# Side-chain edits in a minibinder against a DUF2470 domain-containing protein

The target was a DUF2470 domain-containing protein from Actinomycetota, possibly a single domain of the full protein. Its site was a mainly helical surface on which small nonpolar side chains lay among histidines and charged residues.

Target sequence: MSPSNPFSPEVVAAVTAHMNGDHPEDTLLICRALGGQPEATAARMTGLDGDGGDYAVTVDGTEHAVRVPWARPLTERAQIRAEVVRMYQESCDRLGVTPRGRH

Starting sequence of the 70-residue minibinder: MSAEEVEREIERRLERFEAEGAPALTDEEHDELERLFDELVRAVGKREAERRWARLMLRYYRRRRRRRAQ

A model of the two together, with the target as the first chain:
Amino acid sequence: MSPSNPFSPEVVAAVTAHMNGDHPEDTLLICRALGGQPEATAARMTGLDGDGGDYAVTVDGTEHAVRVPWARPLTERAQIRAEVVRMYQESCDRLGVTPRGRH
Amino acid sequence: MSAEEVEREIERRLERFEAEGAPALTDEEHDELERLFDELVRAVGKREAERRWARLMLRYYRRRRRRRAQ
């Protein structure tokens, strides 16, 4: 049977590639603040589903898996960007970091 | 526009963005791409549009990584 993920493997791969290519610093801040990894030195998105994102996080030179839930279930591709933006801004607020501008 | 024309336009926009050297797509560029995605949905339906969009985006990020590694 197909997995319960509302997002196809192709969409998951494309979103993951986008986040890792364009937003590696944002991803690190999210994992630090919302993923419970304040000591993380690197992070990358490895996947996602309707309930959250999956990340590989480096702490003290060792990589491990971290799951960060969305604020609410997502069912549409466009909702992913909006939620990641929200998570980034919340992470900056929690860490006392000024969000970088986006154009 | 036909699906083929929409796909070519998405590719042209992505290549232009890479040539400009920006580290990330701007909100305006995302809005432009989402408008084109909506046109693709009209042409081939949502599921097929997502599949084609995803392949174009993956191709773009793979090419960008190779270019920046050189």

In the starting model, binder helix 3 ran along the target from E10 to D22, helix 2 faced target R77 and R81, and a binder loop met target D22. All structures and binding outcomes here were predicted rather than measured. Each variant was made from the best design up to that point, termed the parent sequence, and compared with it. Residues belong to the binder unless identified as the target's.

1. The L25R variant was predicted to bind the target better and became the parent sequence. In the loop, L25 had offered a backbone hydrogen bond to target D22, whereas arginine formed a salt bridge with that aspartate and a hydrogen bond to target H18. Its long, positively charged side chain probably suited this polar patch.

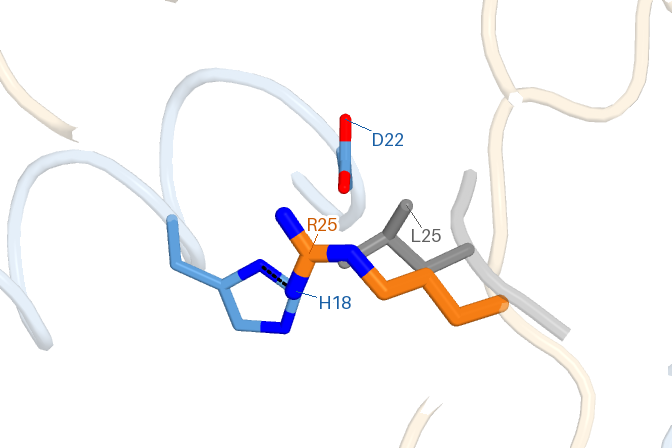
L25R beside target H18 and D22, with the old side chain in gray, the new one in orange and target residues in blue. Dashes in these pictures mark polar contacts in a single prediction; the text counts only contacts that most of the models share.

2. With D27L, E34V and R51A swapped in, the design ended up a far weaker predicted binder and could not be placed reliably on the target. In helix 2, D27 had formed salt bridges with target R81 and R102, and E34 with target R77; in helix 3, R51 had rested against target E10. Removing acids from opposite these arginines was a plausible cause, although no edit was isolated.

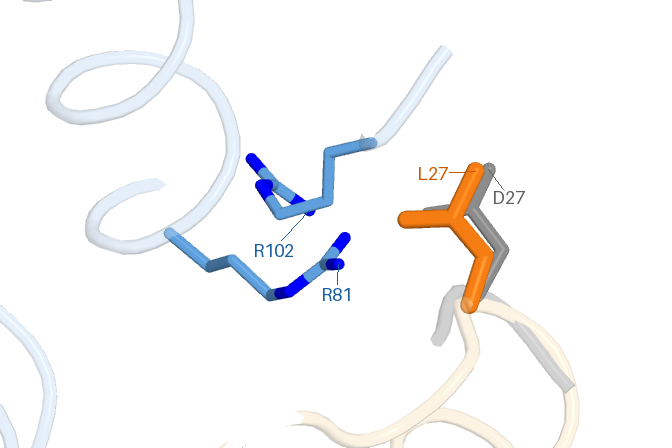
D27L near target R81 and R102, with the variant laid onto the parent's pose.

3. Carrying R47K, E50D and R51E in helix 3, the binder formed a weaker modelled interaction than the parent sequence did. Position 47 lost its salt bridge to target E10, and position 51 its packing against the same residue. D50 left target S8 and V11 to pair with target R77, which apparently did not make up for the losses.

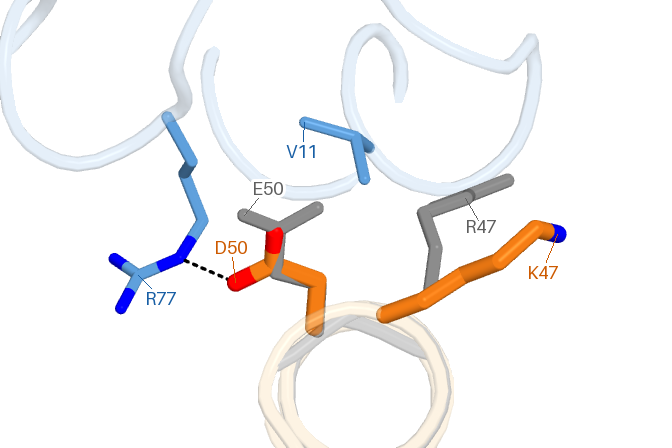
E50D and R47K with target V11 and R77, the old binder laid onto the new pose.

4. With M57W applied, predicted binding was greatly reduced. The helix 3 methionine had lain against target A14, but tryptophan found no stable contact. The hydrogen bond from R25 to target H18 and the salt bridge from D27 to target R81 also disappeared, suggesting that the bulky ring disturbed the fit well beyond its own position.

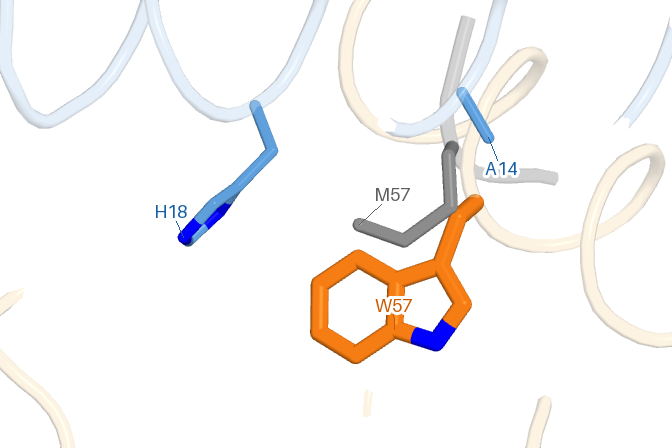
M57W with target A14 and H18.

5. The P23R, M57T and R64K variant was predicted to bind far worse. Loop position 23 lost its marginal contact with target D22, while T57 still met target A14. In helix 3, K64 kept the salt bridge to target D22 but lacked arginine's hydrogen bond to the backbone of target G21. That loss may have mattered, as may a loop loosened by the removal of proline.

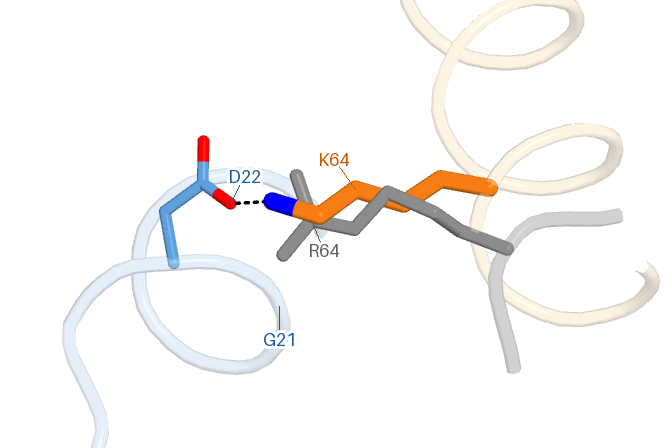
R64K with target G21 and D22.

6. Swapping in A24S and W53Y gave a much weaker binder in the prediction. The loop serine only grazed target D22, H23 and R100. In helix 3, Y53 settled against target R77, which tryptophan had merely brushed, while E50 lost target S8 and V11, and M57 lost target A14. These indirect losses might explain the decline, but neither edit could be singled out.

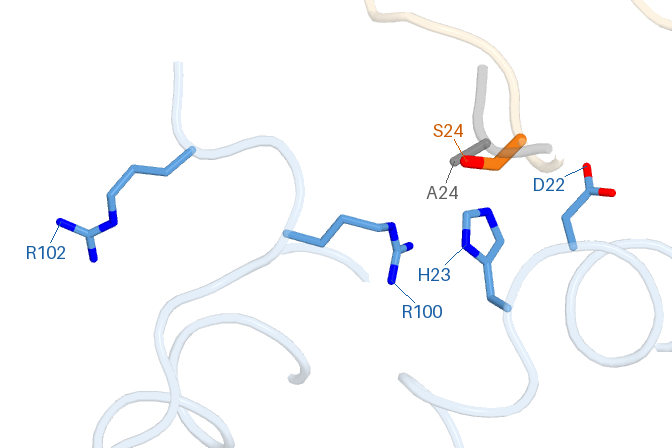
A24S with target D22, H23, R100 and R102.

7. Carrying R25L, H30E and A43V, the binder formed a stronger predicted interaction than the parent sequence, and all three edits were carried forward. The pose shifted. In helix 2, H30 had contacted target R81, whereas E30 hydrogen-bonded to target H18 and H23, despite the nearby negative charge of target D22. D31 replaced D27 as the partner of target R81. The restored L25 gave up arginine's side-chain bonds for packing and a backbone hydrogen bond at target D22, and position 43 remained off the interface. The rearrangement around helix 2 plausibly helped, but the gain belonged to the edits jointly.

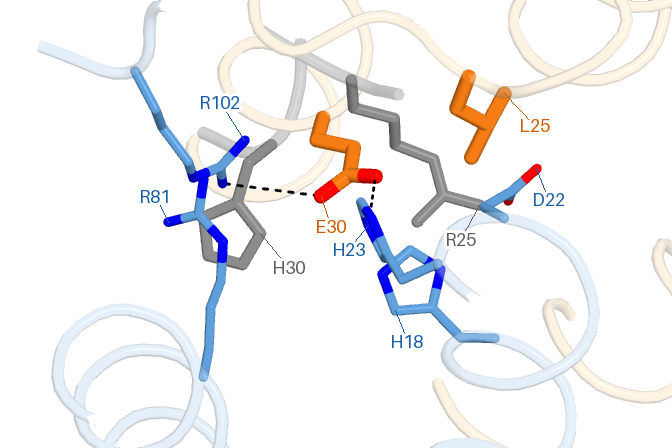
H30E and R25L with target H18, D22, H23, R81 and R102.

8. With L58A applied, binding was expected to fall sharply. The helix 3 leucine had covered target A13 and A14, whereas alanine made no lasting contact. Nothing else changed at the interface, which suggested that these small target residues needed a larger nonpolar side chain to reach and bury them.

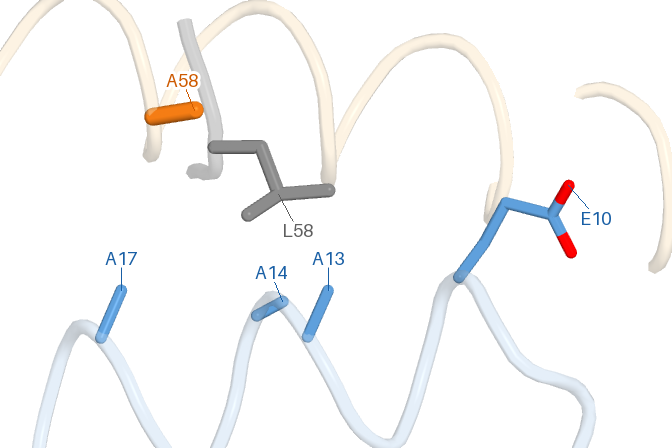
L58A with target E10, A13, A14 and A17.

9. The E50D and A54G variant bound far worse in the model. D50 exchanged glutamate's hydrogen bond to the backbone of target R77 for a salt bridge with that residue. G54 lost alanine's packing against target E10 and V11, and L58 slipped off target A14. Glycine may have both left a gap and destabilised helix 3, though its effect was not separated from that of E50D.

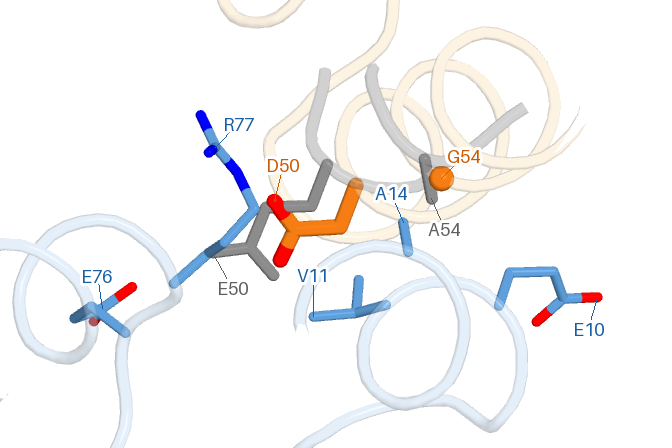
E50D and A54G with target E10, V11, A14, E76 and R77.

10. With A24S swapped in alone, the design was predicted to bind much like the parent sequence, which was retained. Serine lay against target D22 as alanine had, and E34 gained a salt bridge to target R81 without evident benefit. In this background, either small side chain seemed adequate for the loop.

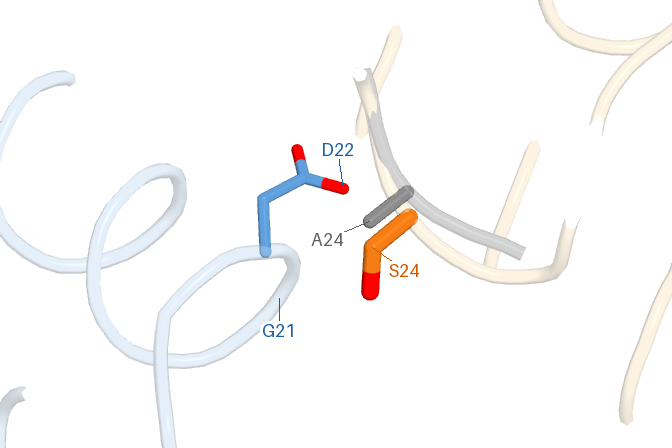
A24S with target G21 and D22.

11. Carrying R47I, L58P and R64L, the binder formed a far weaker predicted interaction, with no dependable binding pose. R47 had only skimmed target P6, but L58 had covered target A13 and A14, and R64 had bonded to target G21 and D22. Proline probably distorted helix 3, and leucine could not supply arginine's polar bonds; either might have contributed.

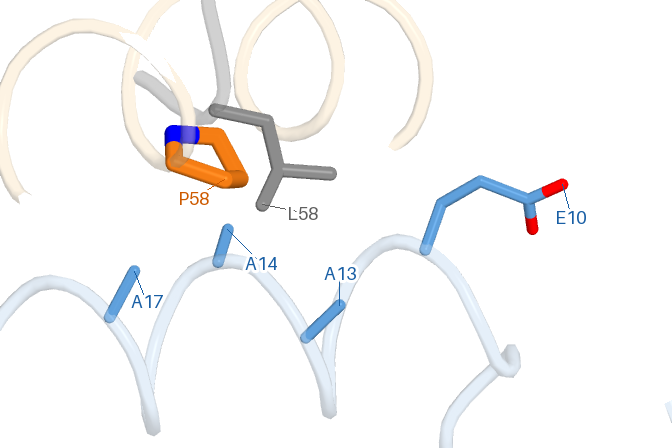
L58P near target E10, A13, A14 and A17, with the variant laid onto the parent's pose.

12. With Y61W and R64V applied, computed binding was greatly reduced, and the binder's placement became uncertain. In helix 3, Y61 had nestled against target A17, H18 and D22, hydrogen-bonding to the last two. Tryptophan is larger and lacks the hydroxyl, and valine cannot reproduce the bonds from R64 to target G21 and D22, so together the edits probably dismantled this polar network.

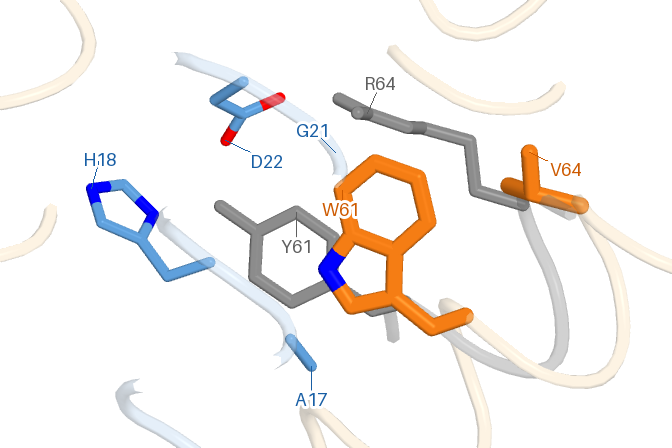
Y61W and R64V with target A17, H18, G21 and D22.

13. The D27E, F37D and R47F variant was predicted to bind far worse, in a shifted pose. Position 27 left target R102 and scarcely reached target R77. D37 traded phenylalanine's packing against target R77 for a salt bridge with target R81, while position 47, previously near target P6, met target H23 and R100. The salt bridges from D31 to target R81 and from E34 to target R77 were lost, so the new contacts seemed to displace a better arrangement.

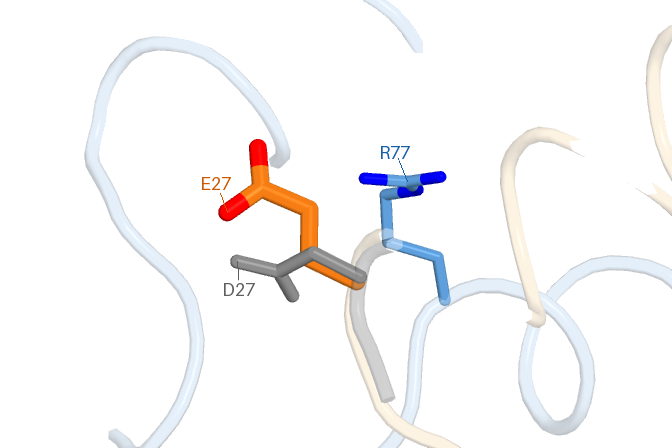
D27E with target R77, the old binder laid onto the new pose.

14. Swapping in D31E left predicted binding about level with that of the parent sequence, and the edit was not kept. Aspartate had formed a salt bridge from helix 2 to target R81, whereas the longer glutamate made only glancing contact. That particular bridge therefore appeared dispensable.

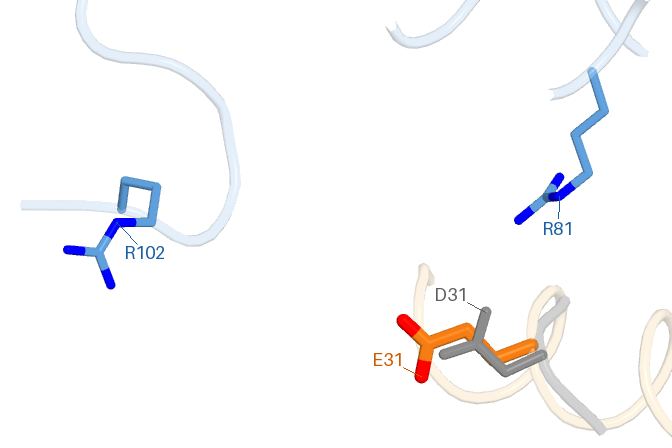
D31E with target R81 and R102.

15. Carrying L25K, the binder formed a weaker modelled interaction than the parent sequence. Lysine gained a salt bridge to target D22, but leucine's backbone hydrogen bond and the packing of both L25 and A24 there were lost. Arginine had helped at this position in variant 1, where it also reached target H18 and position 30 was still histidine. Positive charge alone was apparently insufficient.

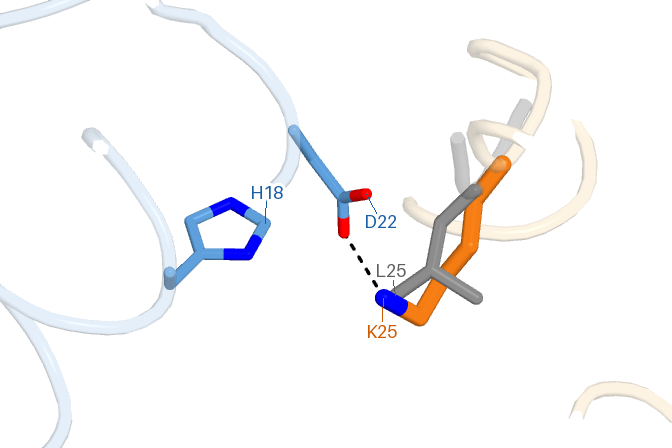
L25K with target H18 and D22.

16. With E30F and W53Y applied, predicted binding was enhanced, and this variant became the parent sequence. F30 replaced glutamate's hydrogen bonds to target H18 and H23 with packing against target H18 and R81, and removed a negative charge from beside target D22. Y53 touched target R77 more lightly than tryptophan had, while E50 returned to target S8 and V11, and R51 to target E10. Aromatic rings pack well against histidine and arginine, offering one explanation, although the edits were not separated.

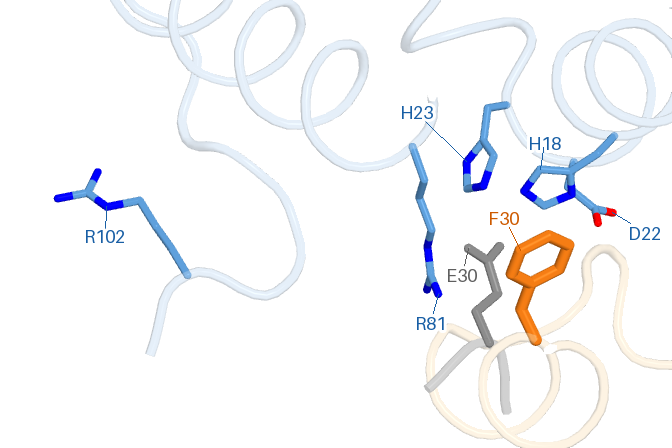
E30F with target H18, D22, H23, R81 and R102.

17. The E34R, K46R and Y61R variant was predicted to bind far worse, and no reliable complex emerged. E34R put a positive charge where an acid had paired with target R77, and Y61R removed the ring and hydroxyl that had engaged target A17, H18, G21 and D22. Both seemed likelier causes than the conservative change at K46, which had hardly reached target E76.

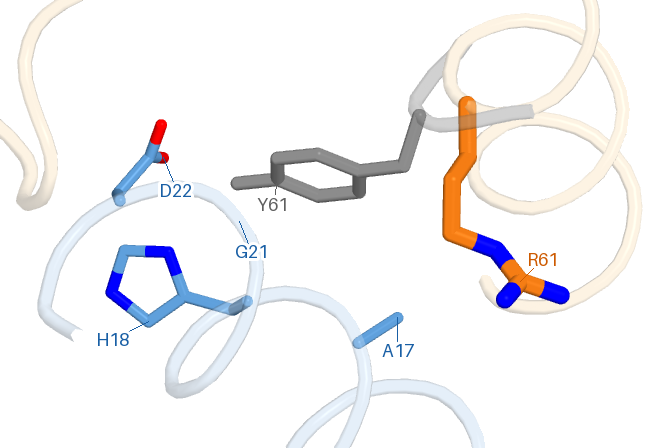
Y61R near target A17, H18, G21 and D22, with the variant laid onto the parent's pose.

18. With F30E and Y61S swapped in, the design ended up a much weaker predicted binder. E30 replaced aromatic packing with a hydrogen bond to target H23 and a salt bridge to target R81. S61 only brushed target A17 and H18 and made none of tyrosine's hydrogen bonds. Because an earlier parent sequence had accommodated E30, the loss of tyrosine was the more probable main cause.

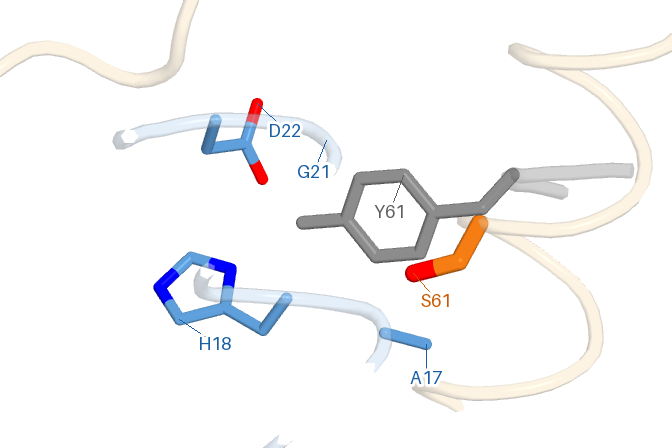
Y61S with target A17, H18, G21 and D22.

The best design overall was variant 16, which differed from the start by H30F, A43V and W53Y. It was predicted to bind far better than the starting design, and its interface was modelled with confidence.

Final sequence: MSAEEVEREIERRLERFEAEGAPALTDEEFDELERLFDELVRVVGKREAERRYARLMLRYYRRRRRRRAQ

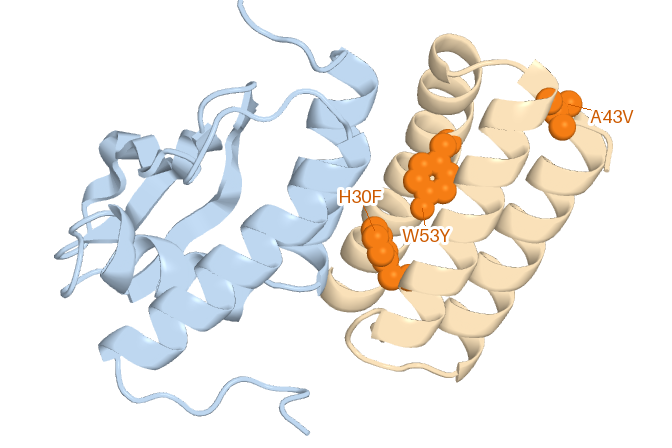
The whole final complex, with the target in pale blue, the binder in pale orange and the side chains that differ from the start as orange spheres.

Taken together, the predictions favored a binder whose helix 3 fitted closely along the target from E10 to D22. The clearest requirement was a nonpolar side chain with leucine's reach at position 58, opposite target A13 and A14. Tyrosine at 61 supplied packing and hydrogen bonds at target H18 and D22, and arginine at 64 engaged target G21 and D22. Every variant that replaced either fared far worse, although each carried other edits too. E50, R51 and A54 completed this face against target S8, E10 and V11.

On helix 2, the predictions favored phenylalanine at 30 against target H18 and R81, introduced together with Y53, and an acid at 34 with phenylalanine at 37 against target R77. Either acid served at 31, and alanine or serine at loop position 24. The preference at 25 seemed to depend on its surroundings, with leucine present in the best design.

The predictions argued against tryptophan at 57, alanine at 58 and lysine at 25. Less directly, they disfavored glycine or proline within helix 3 and the removal of acids facing the target's arginines. An added salt bridge was no assurance of stronger predicted binding, particularly when existing packing and hydrogen bonds were given up for it.